# Editing a nanobody against a Bacillales transposase family protein

A tyrosine sits on a strand of this target, a transposase family protein from Bacillales, with histidines and a phenylalanine for company. Around these rings lie glutamates and a loop rich in aspartate. Our binder is a nanobody of 113 residues.

The target sequence: MKNFEEEYNVFQDALEIPKPWYVFHNELAKEENTLHIYIEYQSGAEFSCPNCGKTGCKVHDIQDQDRTWRHLNFWQYKTILHARMPRVKCESCGKIRTVVIDWERPGAGF

The starting nanobody: DVQLQASGGGSVQAGGSLRLSCVASQNISGFNPMGWYRQVPGSQRERVALISSSKITYAGSVEGRFTISRDNAKNSIYLQMNNLKPEDSAVYYCRALGLDSYWGQGTQVTVSS

This is the structural model for those sequences.
Amino acid sequence: MKNFEEEYNVFQDALEIPKPWYVFHNELAKEENTLHIYIEYQSGAEFSCPNCGKTGCKVHDIQDQDRTWRHLNFWQYKTILHARMPRVKCESCGKIRTVVIDWERPGAGF
Amino acid sequence: DVQLQASGGGSVQAGGSLRLSCVASQNISGFNPMGWYRQVPGSQRERVALISSSKITYAGSVEGRFTISRDNAKNSIYLQMNNLKPEDSAVYYCRALGLDSYWGQGTQVTVSS
């Protein structure tokens, strides 16, 4: 079947969600006047160390509980982003830290 | 706090079938979506199937072989796994999403060739 990287998602494009992150599900909850957008990262993804900036850090663990962020409205709907946040272990500084993302803020990614 | 209890795992030969169940301690009508994930040692949990009020989706490797279903009256979701392959061997977890998220305890599936 199609691999995940080839599937187009309009919200991933519109929100400029960068690799290795991708939208895996969106749900328009009309009764709650809310658009839910669920985001995860590709298996084997590497991230920059939040402390020292070293690239290529591997995921150490991932939080089970989703974090949520309020984004700009999609027409009349409130937009809520959902993702589990990984922590990386940086071999340069030895620290375990939650990765930093830019796509969660309105207007982020520019 | 919501408790999710996954069961139905076991050992089966390749080509066999298993049905996983996930029972919630509370009414699941407020969770949308719900799903099944799996994890092999040394890897992160990966999404296998997702069921929501709007659609059902599957990982490409299981599409056509696995079927997710939901029974709100029994506070349960299920995963019917047919034509099992050795690469389907993993610990399977159920997950409930919405404003909050919860994981079940895992159930082991082992498929021998």

All structures and outcomes here are model predictions, untested by experiment. Numbering runs sequentially along each chain, with no antibody scheme.

At the start, the binder's P33, L50 and L97 cover the target's F24, H25 and Y38. The binder's R47 and R95 form salt bridges with the target's E40 and D66, respectively. Each round edits the current lead and is compared with it.

## Round 1: S54T/K55R

How would S54T/K55R change the interaction with the target? It is predicted to weaken it sharply.

In CDR2, S54 grazes the target's H25 and E27, while K55 rests against H25. Both replacements are chemically conservative but bulkier, and the variant has no reliable docked structure. Crowding is plausible, though neither edit can be singled out.

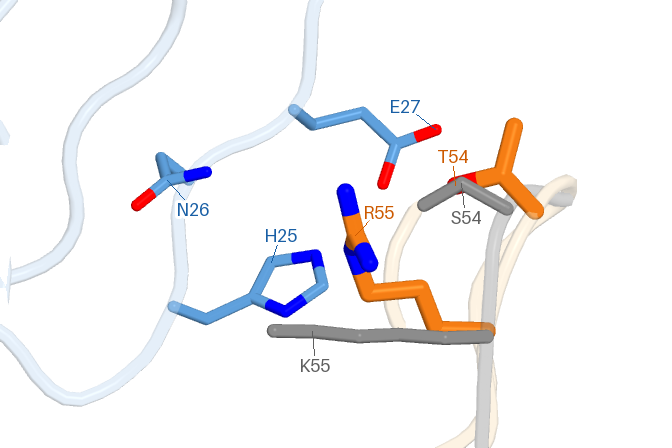
S54T/K55R laid onto the earlier pose near the target's H25 and E27, with old side chains gray, new ones orange and target residues blue. The close-ups each come from a single predicted structure, whose polar contacts are dashed; a bond that most other predictions lack is treated as absent in the text.

## Round 2: S101I

What does S101I do to the binder's engagement with the target? Modelled engagement becomes far weaker.

S101, in CDR3, hydrogen-bonds to the target's D66. Isoleucine removes the hydroxyl and brings a branched hydrocarbon to a charged loop. That mismatch may be why the model cannot place the binder with confidence.

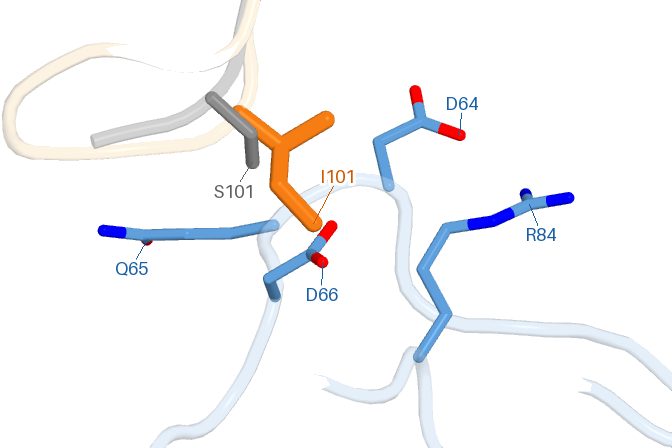
S101I overlaid on the earlier pose beside the target's D64, Q65, D66 and R84.

## Round 3: L97E/S101L

At a best estimate, does L97E/S101L strengthen, weaken or preserve binding? It weakens it greatly, by this estimate.

CDR3's L97 lies against the target's Y38, where glutamate would replace a greasy contact with a charge. Leucine at 101 gives up the hydrogen bond to the target's D66. No dependable pose emerges, and either edit could be responsible.

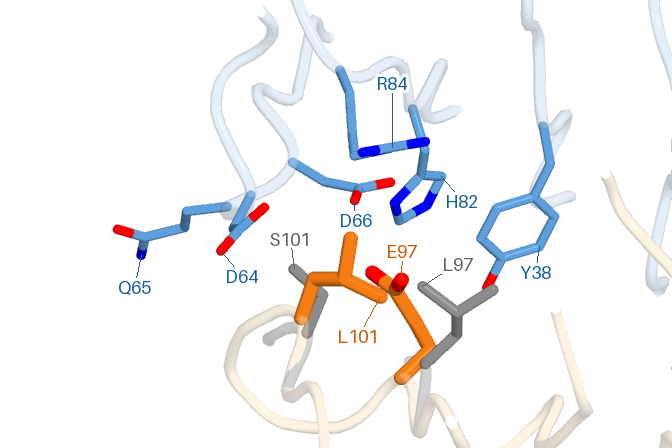
L97E/S101L overlaid on the earlier pose near the target's Y38, D66 and R84.

## Round 4: S54E

Does S54E raise, lower or preserve binding? It roughly preserves predicted binding, and the starting design stays the lead.

Where serine only brushes the target, glutamate sits near the like charge of the target's E27. Elsewhere, the binder's K55 gains a salt bridge to the target's E7, R47 a hydrogen bond to Y22, and T57 a contact with F4. These gains may offset the repulsion.

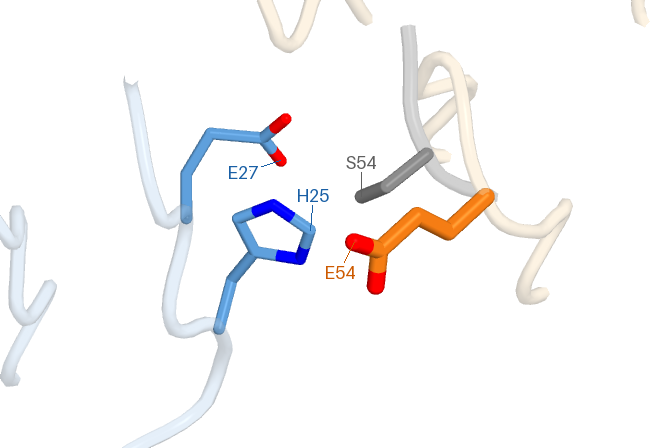
S54E beside the target's H25 and E27.

## Round 5: P33F/S101T

How would P33F/S101T change the interaction? It would be expected to weaken it.

Phenylalanine in CDR1 keeps proline's contacts with the target's H25 and Y38 and adds F24. Threonine at 101 still hydrogen-bonds to the target's D66 but fits against it less closely. The binder's N32 switches its hydrogen bond from the target's E27 to Y38, hinting that CDR1 shifts. Covering more aromatic surface does not guarantee a better design.

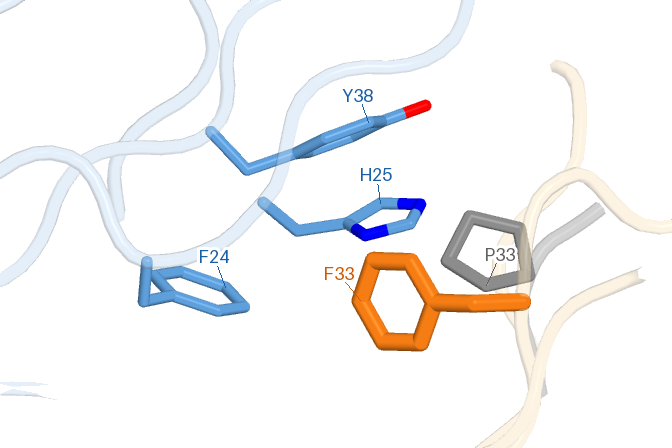
P33F with the target's F24, H25 and Y38.

## Round 6: N32R/L99D

What happens to engagement with N32R/L99D? It strengthens in the model, and this variant becomes the current lead.

CDR1's N32 gives up its hydrogen bond to the target's E27, and the arginine finds no lasting partner. In CDR3, leucine's contact with the target's H36 gives way to an aspartate that only skims H36, T68 and H82. Meanwhile, the binder's F31 reaches the target's A29, and L97 reaches F24. The edited side chains do not explain the gain, which may come from the binder settling differently.

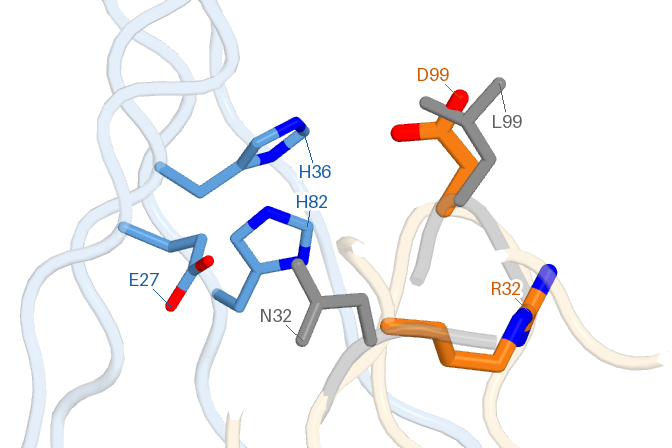
N32R/L99D near the target's E27, H36 and H82.

## Round 7: S52H/D99R

Is S52H/D99R likely to strengthen, weaken or preserve binding? The estimate is a severe weakening.

In the current lead, CDR2's S52 lightly touches the target's H25 and E27, and D99 lies near the target's H36 and H82. The edits add a ring at one site and reverse the charge at the other, and no trustworthy pose results. Bulk or charge could be to blame.

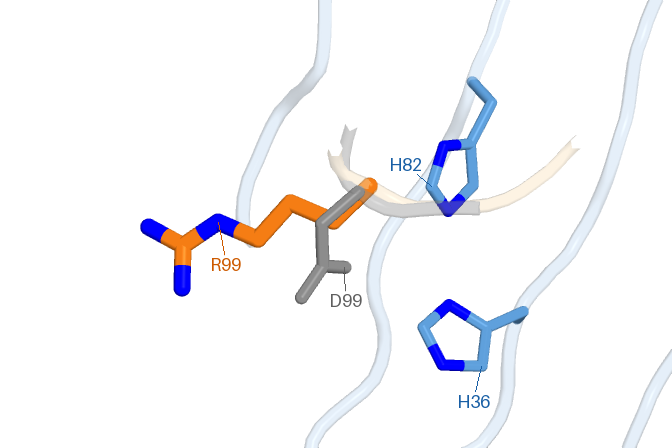
D99R overlaid on the earlier pose near the target's H36 and H82.

## Round 8: G98D/S101Y

Does G98D/S101Y raise, lower or preserve binding? It lowers predicted binding.

The backbone of G98, in CDR3, hydrogen-bonds to the target's Y38 and H82. Aspartate loses those bonds and makes only glancing contact. Tyrosine at 101 abandons the target's D66 without finding a stable alternative, and the binder's K55 leaves the target's H25. Both edited sites lose contacts, so both may contribute.

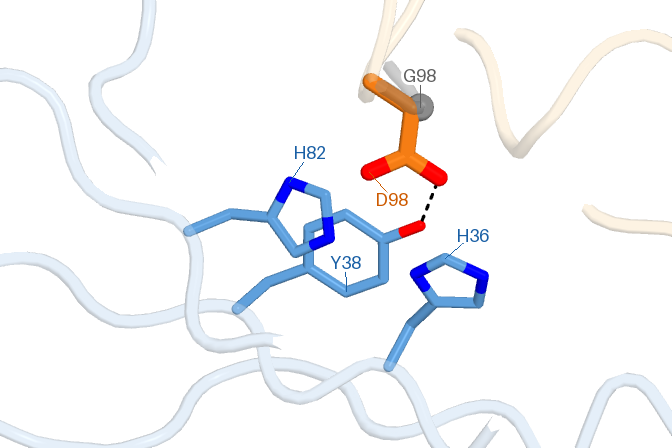
G98D beside the target's H36, Y38 and H82.

## Round 9: R95S/S101N

How would R95S/S101N change the interaction? It would weaken it, according to the model.

CDR3's R95 bridges to the target's D66, despite lying close to the target's positive R84. Serine removes that repulsion and hydrogen-bonds to R84, but sacrifices the salt bridge. Asparagine at 101 slips away from D66, and the binder's R45 loses its salt bridge to the target's D64. The lost charge pairs probably outweigh the relief.

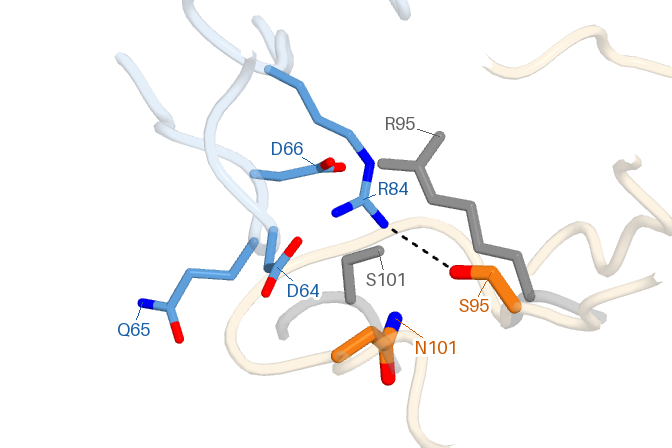
R95S/S101N with the target's D64, Q65, D66 and R84.

## Round 10: L50H

How does L50H affect engagement? Predicted engagement drops steeply.

L50, in CDR2, nestles against the target's F24 and H25. With histidine there, the model finds no convincing way to dock the binder. This lone edit suggests that the patch suits a nonpolar side chain better than a rigid, polar ring.

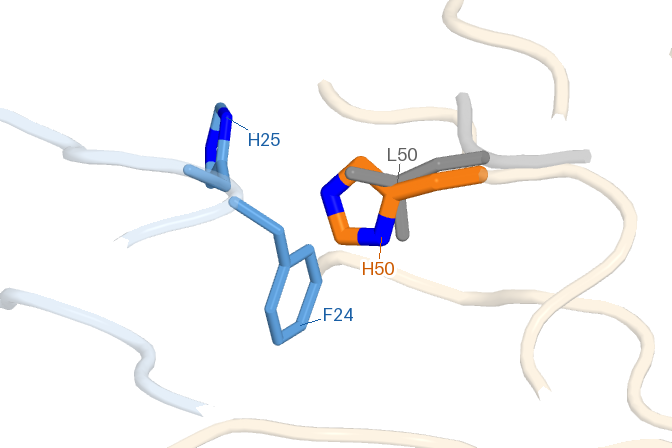
L50H overlaid on the earlier pose beside the target's F24 and H25.

## Round 11: P33M/L97M

What is the best estimate for P33M/L97M: stronger, weaker or unchanged binding? Weaker, by this estimate.

M33 retains the contacts with the target's H25 and Y38, while M97 keeps Y38 but loses F24. The binder's R32 gains a salt bridge to the target's E32, yet F31, L50 and R95 each shed a contact. Flexible methionines may hold this surface less neatly than proline and leucine.

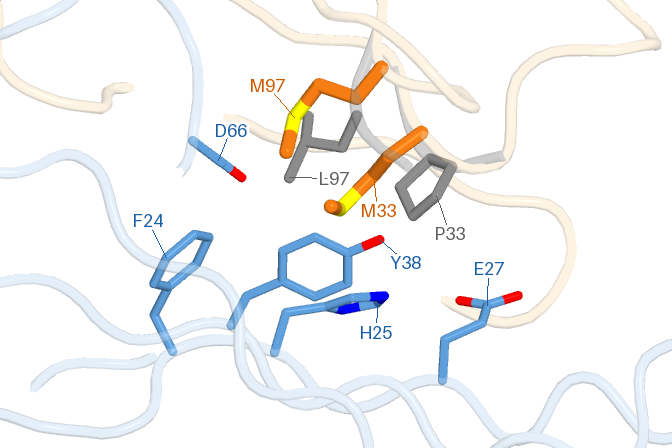
P33M/L97M among the target's F24, H25 and Y38.

## Round 12: G98S

Does G98S raise, lower or preserve binding? Computed binding is lower.

Even this small side chain costs the backbone hydrogen bonds to the target's Y38 and H82, and the binder's R95 no longer leans on the target's R84. The same bonds vanish with aspartate in round 8. Glycine probably allows a close approach or backbone shape that the others cannot.

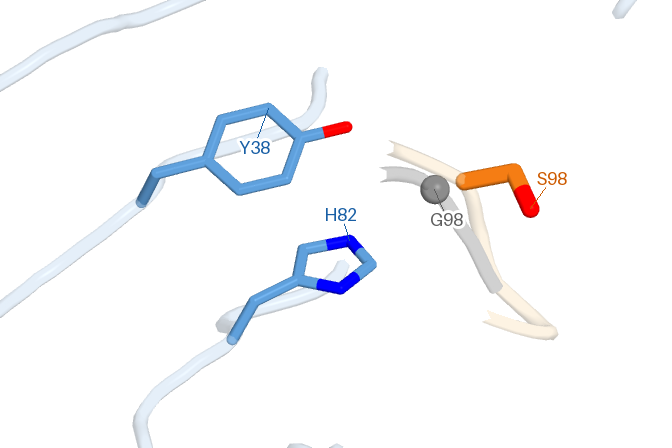
G98S next to the target's Y38 and H82.

## Round 13: S101D

How would S101D change the interaction? It is predicted to strengthen it, and the edit is carried forward.

In the current lead, serine simply rests against the target's D66. Aspartate touches both Q65 and D66 and hydrogen-bonds to the D66 backbone. The binder's R45 gains a backbone hydrogen bond with the target's R84, and P33 reaches E27, though F31 leaves A29.

Placing one aspartate near another looks unfavorable, but a carboxylate is a good acceptor for a backbone NH. That fit apparently outweighs the repulsion.

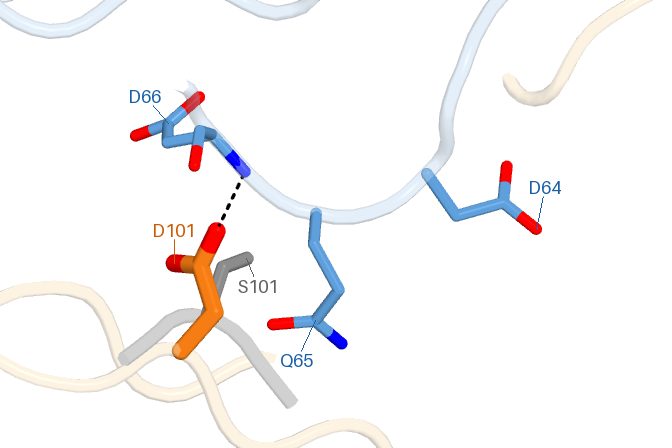
S101D against the target's D64, Q65 and D66.

## Round 14: P33G/R95K

What does P33G/R95K do to engagement? It weakens modelled engagement drastically.

P33 now contacts the target's H25 and E27, and R95 still bridges to the target's D66. Glycine removes proline's surface and rigidity, while lysine keeps the charge but lacks arginine's broad hydrogen-bonding head. The pose becomes too uncertain to tell which loss matters more.

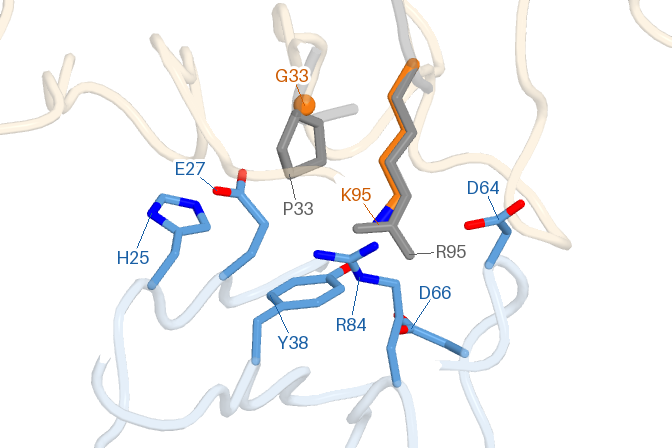
P33G/R95K overlaid on the earlier pose near the target's H25, E27, Y38 and D66.

## Round 15: S52N/S53Y

At a best estimate, does S52N/S53Y strengthen, weaken or preserve binding? It weakens it heavily, by this estimate.

Both CDR2 serines sit at the edge of contact with the target's E27, and S52 also brushes H25. Enlarging them leaves no credible docked arrangement. A light contact may not mean there is room to spare.

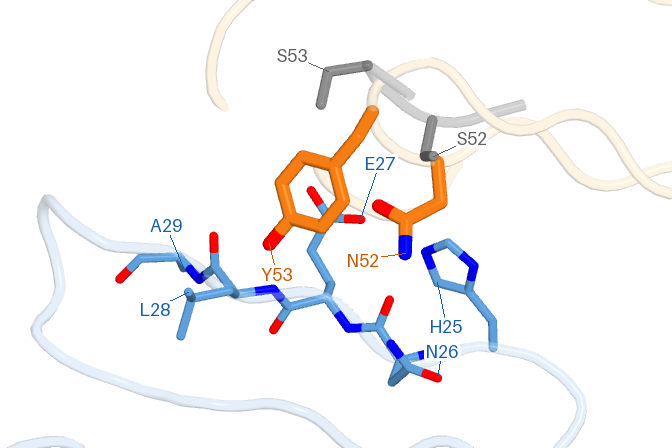
S52N/S53Y overlaid on the earlier pose along the target's H25 to A29.

## Round 16: S52G/D99Q

Does S52G/D99Q raise, lower or preserve binding? It raises predicted binding, giving a new lead.

In the outgoing lead, D99 sits near the like charge of the target's E32. Neutral glutamine removes that repulsion and settles against this helix residue. G52 touches the target as lightly as serine does, but neighboring S53 gains a backbone hydrogen bond to the target's E27. Charge relief and a closer CDR2 are both plausible, and their shares are unknown.

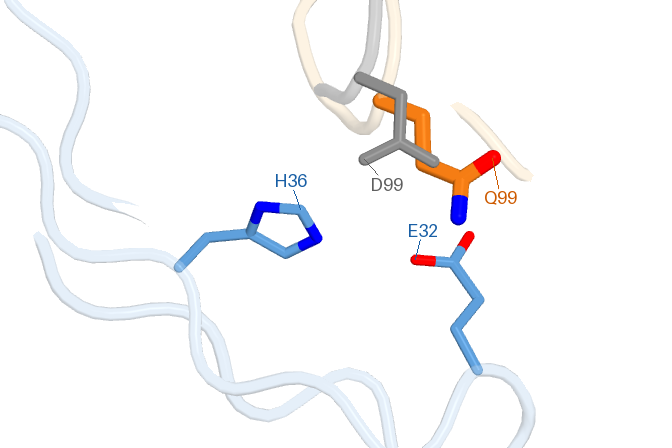
D99Q beside the target's E32 and H36.

## The resulting design

The best design overall comes from round 16 and differs from the start by N32R/S52G/L99Q/S101D. Its predicted binding is far better than the starting design's, although the modelled interface is only moderately confident.

Its sequence: DVQLQASGGGSVQAGGSLRLSCVASQNISGFRPMGWYRQVPGSQRERVALIGSSKITYAGSVEGRFTISRDNAKNSIYLQMNNLKPEDSAVYYCRALGQDDYWGQGTQVTVSS

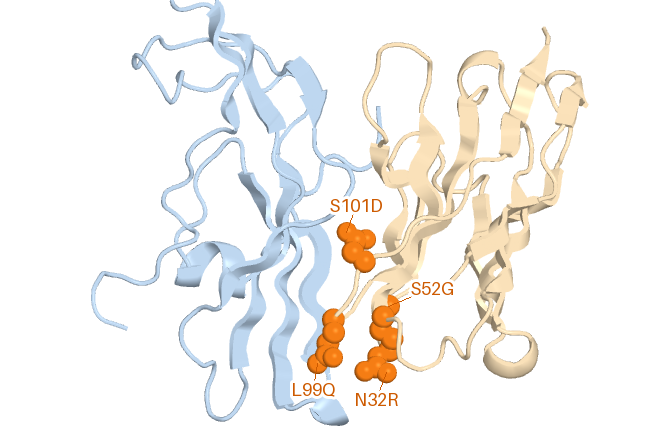
The final complex, with the target pale blue, the binder pale orange and side chains that differ from the start as orange spheres.

## What this target wants

The predictions favor a compact, nonpolar cover for the target's F24, H25 and Y38, supplied by the binder's P33, L50 and L97. They also favor glycine at 98, whose backbone bonds to Y38. The clearest warnings here are histidine at 50 and a side chain at 98.

Around that center, the modelled interface pairs positive residues with the target's acids: the binder's R32 with E31, R45 with D64, R47 with E40, K55 with E7 and R95 with D66. Several of these pairs are never probed by an edit. The target's loop backbone also offers hydrogen bonds, taken up by the binder's Q44, D101 and W103. At 101, the predictions favor aspartate and disfavor large hydrophobic residues.

Finally, they lean toward small residues at binder positions 52 and 53, facing the target's E27, and neutral glutamine at 99, beside the target's E32. Those preferences rest on paired edits, so they are less certain.